# Designing a helical binder against shikimate kinase

An exposed tryptophan is the most distinctive feature of this site. It sits on a helix of shikimate kinase from a Phycisphaerae bacterium, an enzyme of the pathway that leads to aromatic amino acids. The binder is a 76-residue helical miniprotein. Everything below, structures and outcomes alike, comes from computational prediction judged at the binding interface, not from measurement.

Target sequence: MMNIVLTGYRCTGKTTVGRILSEKLGWPLVDTDALVQERAGKSIDGIVAAGGWEAFRDAESAVVRDVSAGSGQVISAGGGAILREENRRAMKSGGKVILLRADAETIWARMQGDAHTGAQRPDLTDKGGLAEIQGLLAERRPLYEKAADLAISSDRYGPDEVACRILTWLKVHDLV

Starting binder sequence: MLSLAEIMERFEEEAEEMIKSNASEEEFEAILREAVREYRSNPNPDDEDRELFEEFLEYFIEQFFKALRREKRRRQ

Backbone model:
């Protein structure tokens, strides 16, 4: 029995799809960002304020290593977990990595809290937000894609269908 | 042992028929699972063959759920 690891940038639906998969499989859902915060006893912002991004990435790697050693879990990996090779290796050796793709415009709209209302445009004074997301996605895309065993668009289908397609893929491979 | 092309050609017809006939999810899964098992009987597939076979699987899974959406709309 293995793990199912959901990867992708923030606001691509990892937690929602992960919850549905967790319910359908009867497997616990593990959120790496939540576990990092639980272990530290403080928010990610607090961890970063105290020790910088390096401290957060070290804590994240420890969580990824520990959870990847388990089995029968749906793991929602933090958006930056794929940045370190040791994390990619741990996730792939412990299970199957499922990338949830969404375009930058969709991610931006969801971050602004208007995902299902169809935010018509970014605030002109906040053009740096969309451009920043576009830059981060372009930088990280090779790592996300190379690590993935399956990649699926989460911005063209409802979360129930995304979860069902992932589950079908797992079943046809005799993984579940 | 079938070649990759023979596996894909054989199971393409079966997958298309399952989709056209509104086969159950279990019946559809069984056909594709058999295709995966035939593919795995290949002792040393290269990376290109692996990518092509995964594209085949992903395509038919997508078509199956597309057909389920059409059937759901028809019943409403």
């Amino acid at each position: 029995m293995m793990n199912i690891v959901l990867t992708g940038y923030r606001c691509t639906g990892k937690t929602t799809v992960g919850r549905i998969l967790s319910e359908k499989l009867g497997w616990p859902l593990v959120d790496t960002d939540a576990l990092v915060q639980e272990r530290a006893g403080k928010s990610i912002d607090g961890i970063v304020a105290a020790g910088g991004w390096e401290a957060f990435r070290d804590a994240e790697s420890a969580v990824v290593r520990d959870v990847s050693a388990g089995s029968g879990q749906v793991i929602s990996a933090g958006g930056g977990a794929i940045l370190r090779e040791e994390n990619r290796r741990a996730m792939k050796s412990g299970g199957k990595v499922i990338l949830l793709r969404a375009d930058a415009e969709t991610i931006w709209a969801r971050m602004q809290g208007d995902a299902h209302t169809g935010a018509q445009r970014p605030d002109l004074t906040d053009k740096g937000g969309l451009a920043e997301i576009q830059g981060l996605l372009a930088e990280r895309r090779p790592l996300y894609e190379k690590a993935a065993d399956l990649a699926i668009s989460s911005d063209r289908y409802g979360p129930d269908e995304v979860a069902c397609r992932i589950l079908t893929w797992l079943k046809v491979h005799d993984l579940v | 042992m079938l070649s990759l092309a023979e596996i894909m050609e054989r199971f393409e017809e079966e997958a298309e028929e399952m989709i056209k006939s509104n086969a159950s999810e279990e019946e559809f899964e069984a056909i594709l699972r058999e295709a995966v098992r035939e593919y795995r009987s290949n002792p040393n597939p290269d990376d290109e063959d692996r990518e092509l076979f995964e594209e085949f699987l992903e395509y038919f899974i997508e078509q199956f759920f597309k057909a389920l959406r059409r059937e759901k709309r028809r019943r409403q």

The tryptophan is the target's W169. Around it lie R165 and T168 on the same helix, then K171, V172, H173 and D174 towards and just past the helix end, with L150 and Y157 nearby. Two binder helices cover this surface. Helix 2 brings E29, L32, R33, V36 and R40 to the stretch from K171 to D174. Helix 3 brings E54, L57, E58, I61, E62, F65 and R69 to W169, R165 and their neighbours. Each candidate below edits the best design so far, called the baseline.

1. The first candidate is E62N, on helix 3. With E62N, the predicted association of this binder with the target seems to improve, and the edit joins the baseline. E62 hydrogen-bonds to the target's Y157 and lies against R165. N62 keeps the bond to Y157 and adds one to R165, while the binder's E29 loses its salt bridge with K171. A neutral amide that can bond to both neighbours probably suits this spot, though the gain comes with that loss elsewhere.

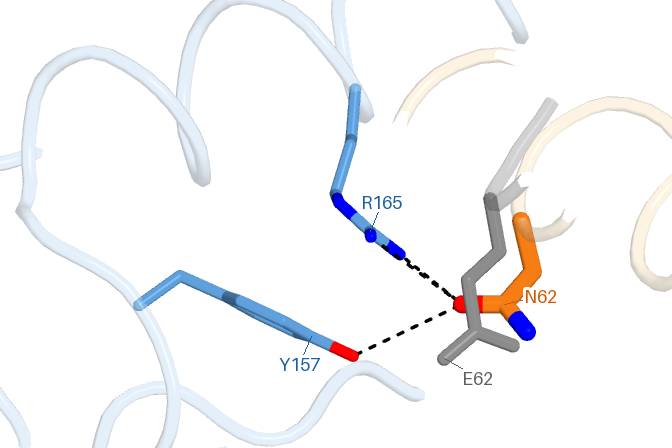
Close-up of E62N with the target's Y157 and R165; the old side chain is gray, the new one orange and the target's residues blue. Dashes in these pictures mark polar contacts in a single prediction; only those that persist from model to model count as bonds in the text.

2. Next comes V36Q, on helix 2. Should V36Q be adopted, the target will, by prediction, be held much more weakly, so the baseline stays. V36 rests against the target's V172 and H173. With Q36 the model finds no placement it can trust, so no new contacts can be read. A likely reason is that a polar amide gives up greasy contact with V172.

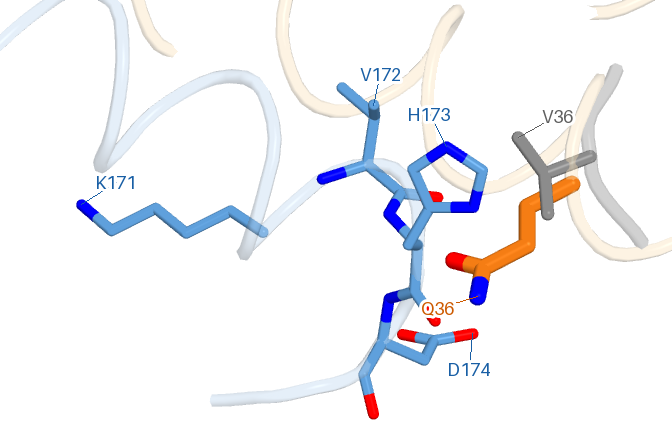
Close-up of V36Q, laid onto the earlier design's pose, with the target's K171, V172, H173 and D174.

3. This candidate pairs R33M on helix 2 with I61L on helix 3. Assuming the binder acquires R33M/I61L, the complex with the target is predicted to be far less stable, and the edits are dropped. In the baseline, R33 forms a salt bridge with the target's D174, hydrogen-bonds to the backbone of K171 and touches V172; I61 sits against T168 and W169. The variant's pose is unreliable. Methionine cannot replace arginine's charge, which may matter here, but the pair doesn't show how much I61L contributes.

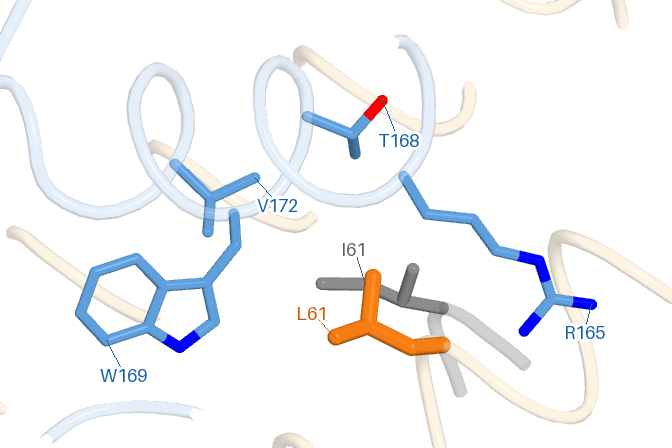
Close-up of I61L, laid onto the earlier design's pose, with the target's R165, T168, W169 and V172.

4. Two helix 2 positions change here, as L32V/R40Y. Introducing L32V/R40Y into the binder sharply decreases its predicted affinity for the target, and the baseline is kept. L32 lies against the target's V172, and R40 hydrogen-bonds to the backbone of H173. The model cannot settle the variant's position. Valine is smaller than leucine and tyrosine lacks arginine's charge, so either change could plausibly hurt; the pair leaves them tangled.

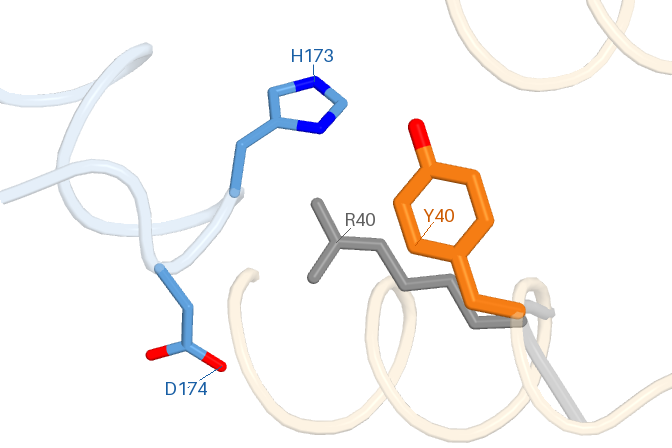
Close-up of R40Y, laid onto the earlier design's pose, with the target's H173 and D174.

5. F65E, on helix 3, is tried alone. On this prediction, F65E would make binding weaker, and it isn't carried forward. F65 covers the target's E161, C164, R165 and T168. E65 still touches R165 and gains a hydrogen bond to T168, but contact with E161 and C164 goes. E29 regains its salt bridge with K171, while R69 loses contact with Y157. Glutamate gives up aromatic surface and puts a negative charge near the target's E161, a probable cost.

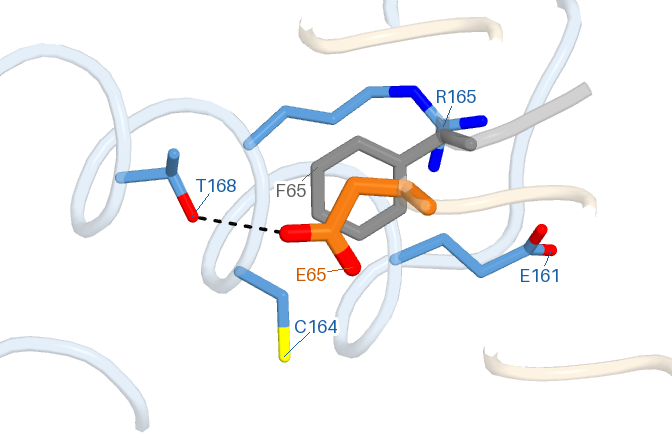
Close-up of F65E with the target's E161, C164, R165 and T168.

6. The same position returns, now with a partner one helical turn along: F65H/R69A. If F65H/R69A is applied to the binder, predicted binding will go up, and both edits enter the baseline. H65 rests against the target's C164 and R165 and hydrogen-bonds to T168. R69 had a salt bridge with E161 but also sat near the like-charged R165; A69 makes almost no contact. I61 gains contact with R165, and E29 regains its salt bridge with K171. Histidine's mix of ring and polarity may fit here, and losing the repulsion at R165 may help, but the two effects aren't separated.

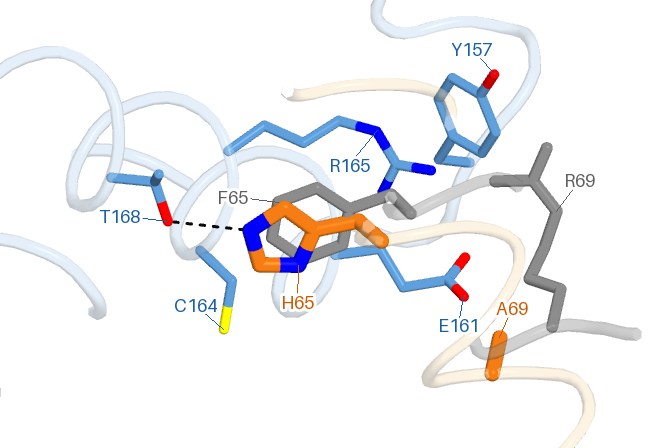
Close-up of F65H and R69A with the target's Y157, E161, C164, R165 and T168.

7. R33W on helix 2 is joined by E58R on helix 3. With R33W/E58R, the predicted association of this binder with the target seems to deteriorate badly, and the baseline stands. R33 still holds D174 and the backbone of K171 in the baseline, and E58 lies against the target's L150. No dependable pose emerges for the variant. Tryptophan is bulky and cannot form the salt bridge to D174, a plausible cause, though E58R may share the blame.

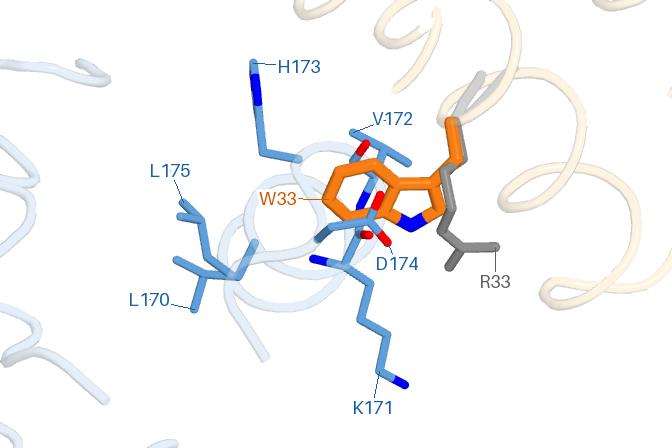
Close-up of R33W, laid onto the earlier design's pose, with the target's L170, K171, V172, H173, D174 and L175.

8. E29D/I61V shortens one side chain on each helix. Should E29D/I61V be adopted, the target will, by prediction, be held far more weakly, so neither edit is kept. E29 forms a salt bridge with the target's K171 and touches V172; I61 meets R165, T168 and W169. The variant's placement is too uncertain to interpret in detail. Both edits keep the chemical character and lose reach or bulk, so size may be what matters, but which position counts more is unclear.

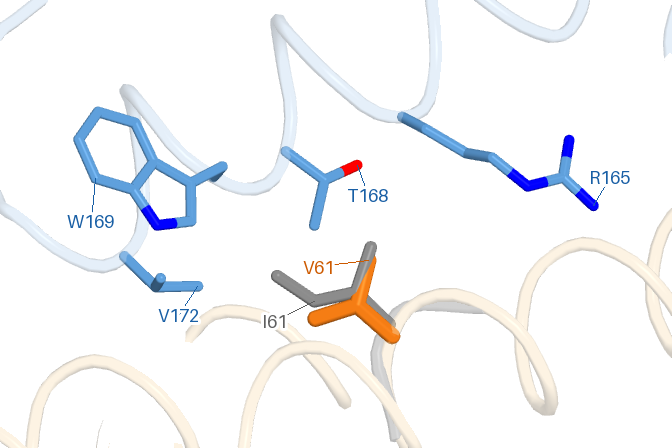
Close-up of I61V, laid onto the earlier design's pose, with the target's R165, T168, W169 and V172.

9. Two helix 3 positions change together in E58K/N62D. Assuming the binder acquires E58K/N62D, the complex with the target is predicted to be much less stable, and the baseline is unchanged. E58 lies against the target's L150, while N62 hydrogen-bonds to Y157 and R165. The model offers no trustworthy pose for the pair. An aspartate facing R165 looks reasonable on charge alone, so the contacts don't explain the size of this drop.

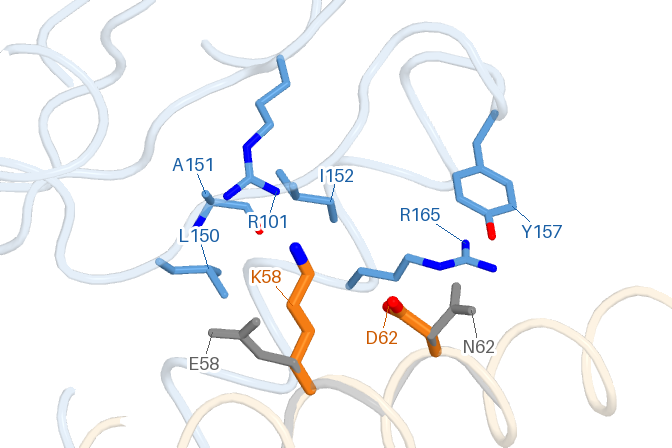
Close-up of N62D and E58K, laid onto the earlier design's pose, with the target's R101, L150, A151, I152, Y157 and R165.

10. L32H/R33E alters neighbours on helix 2. Introducing L32H/R33E into the binder greatly decreases its predicted affinity for the target, and the edits are set aside. L32 covers the target's V172, and R33 pairs with D174. In the variant the binder moves to a different pose, where neither residue keeps a steady contact with the target. Glutamate at 33 would set a negative charge against D174, a likely reason for the shift, although L32H changes at the same time.

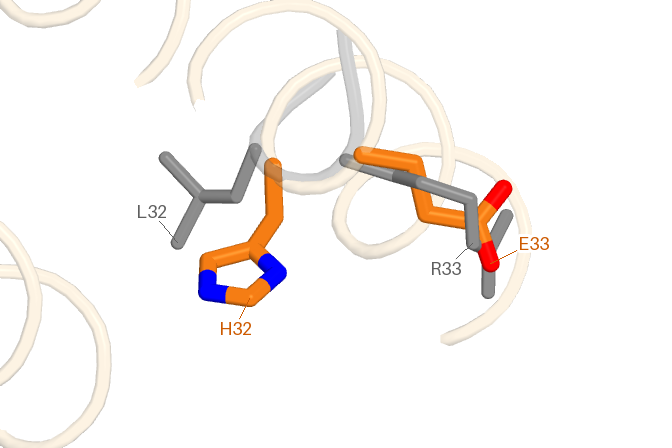
Close-up of R33E and L32H, with the old binder laid onto the new pose; no target residue is close enough to be drawn.

11. R40K/N62Q makes two conservative swaps. On this prediction, R40K/N62Q would make binding much weaker, and the baseline remains. R40 hydrogen-bonds to the backbone of the target's H173, and N62 to Y157 and R165. Lysine keeps the charge and glutamine keeps the amide, yet the model loses confidence in the pose. The contacts give no clear reason; perhaps side-chain length and shape matter at one or both positions.

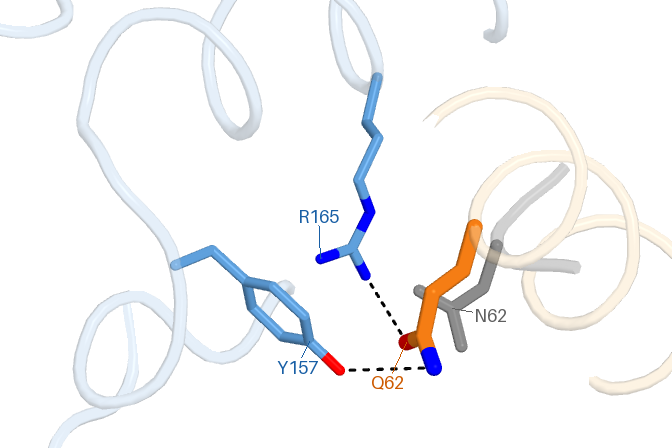
Close-up of N62Q with the target's Y157 and R165.

12. I61V/N62H changes adjacent helix 3 residues. If I61V/N62H is applied to the binder, predicted binding will go down sharply, so the baseline carries on. This time the contacts can be read. V61 still touches the target's R165 and T168 but loses W169. H62 keeps its hydrogen bond to Y157 and lies against Y157 and R165, without the bond to R165. The smaller valine probably leaves W169 less well covered, though the lost bond may count too.

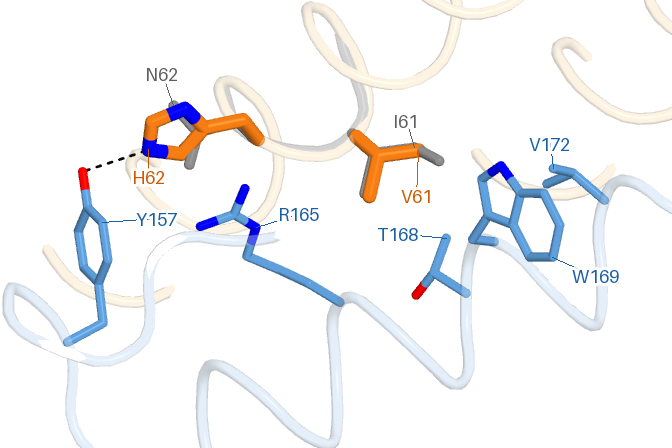
Close-up of I61V and N62H with the target's Y157, R165, T168, W169 and V172.

13. E29I/E58L replaces an acid on each helix with a greasy side chain. With E29I/E58L, the predicted association of this binder with the target seems to improve, and both edits are carried forward. E29's salt bridge with K171 gives way to I29 resting against T168, K171 and V172. L58 still lies against L150. Elsewhere, E25 gains a hydrogen bond to T168 and L57 reaches V172, while N62 loses its bond to Y157. Greasy side chains plausibly suit V172 and L150 better than acids do, but the pair isn't split.

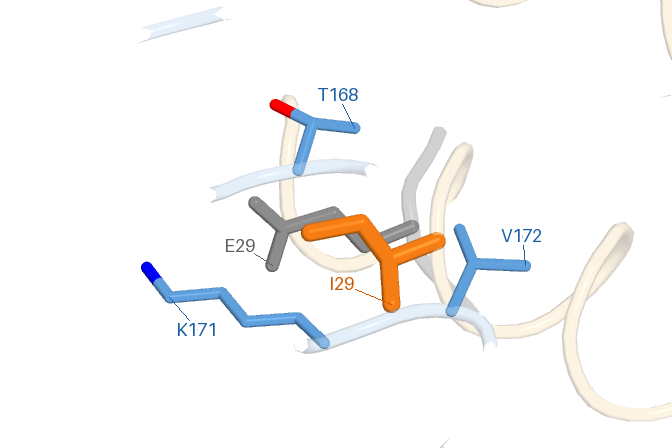
Close-up of E29I with the target's T168, K171 and V172.

14. R33T/I61P touches both helices again. Should R33T/I61P be adopted, the target will, by prediction, be held far more weakly, and the baseline is retained. R33 had its salt bridge with the target's D174, and I61 its contacts with R165, T168 and W169. The predicted pose can't be relied on. Proline generally disrupts a helix, and threonine carries no charge for D174, so either edit could be responsible.

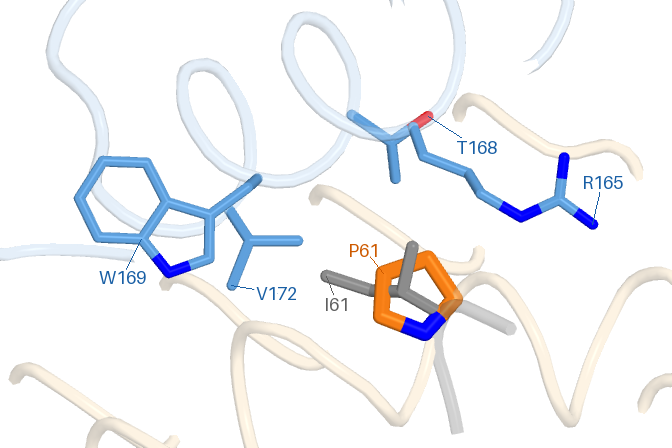
Close-up of I61P, laid onto the earlier design's pose, with the target's R165, T168, W169 and V172.

15. I61Y tests position 61 by itself. Assuming the binder acquires I61Y, the complex with the target is predicted to be far less stable, and isoleucine stays. I61 sits against the target's R165, T168 and W169; with Y61 the model reaches no firm placement. Tyrosine is larger and carries a hydroxyl, so it probably doesn't fit the space isoleucine fills.

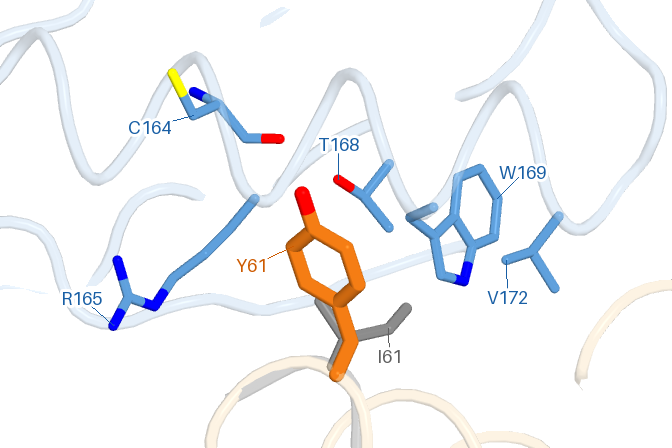
Close-up of I61Y, laid onto the earlier design's pose, with the target's C164, R165, T168, W169 and V172.

16. K66H, on helix 3, alters a residue at the rim. Introducing K66H into the binder leaves its predicted affinity for the target about the same, and the edit isn't adopted. K66 has only slight contact with the target's Y157 and R165. H66 hydrogen-bonds to Y157 and lies against it, yet these added contacts bring no clear gain, perhaps because they sit at the edge.

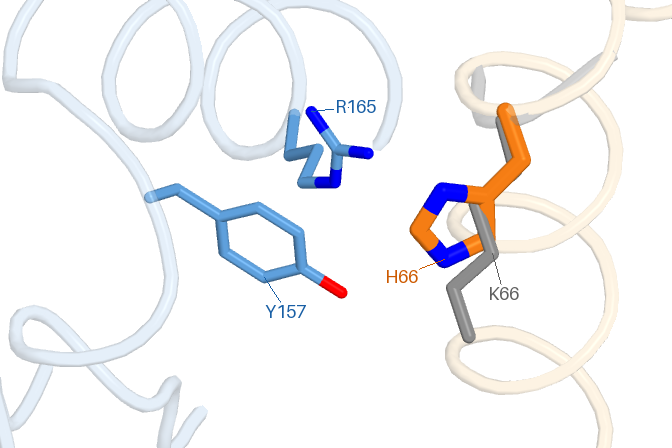
Close-up of K66H with the target's Y157 and R165.

The best design overall is the one from candidate 13, which carries E62N, F65H, R69A, E29I and E58L. It is predicted to bind far better than the starting design, with a confident interface.

Final binder sequence: MLSLAEIMERFEEEAEEMIKSNASEEEFIAILREAVREYRSNPNPDDEDRELFEEFLLYFINQFHKALAREKRRRQ

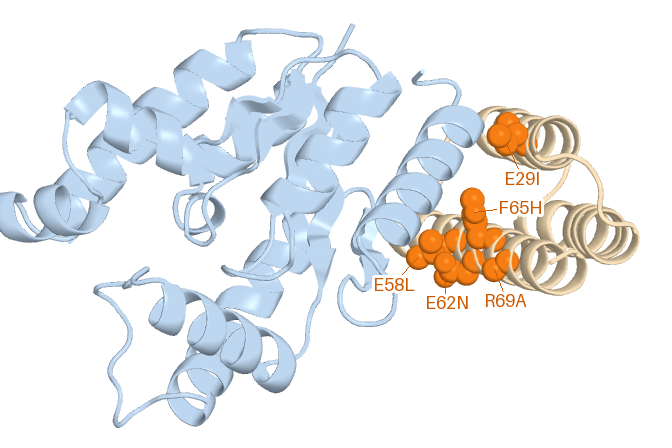
The whole final complex, with the target in pale blue, the binder in pale orange and the side chains that differ from the start as orange spheres.

What does this target want from a binder? The predictions favor a greasy strip facing V172, L150 and W169. On the binder, L32, V36 and L57 meet V172 or H173, I29 and L58 extend that cover, and I61 sits against W169. Position 61 looks the strictest: leucine, valine, proline and tyrosine all fare much worse there, though only tyrosine is tested alone. At 36, a polar glutamine is predicted to be costly.

Around that strip, charge and polarity need to match. R33 faces D174, and every candidate that replaces it falls far behind, always with a second edit present. R40, bonded to the backbone of H173, shows the same pattern with the same doubt. Near R165, asparagine is the favored choice at 62; aspartate, glutamine and histidine all appear in losing pairs. At 65, histidine is favored alongside R69A, while glutamate alone is predicted to weaken binding.

The things to avoid are a negative charge facing D174 or E161, polar groups against V172, and changes of size at 61. An extra contact at the rim, as at 66, isn't predicted to help by itself.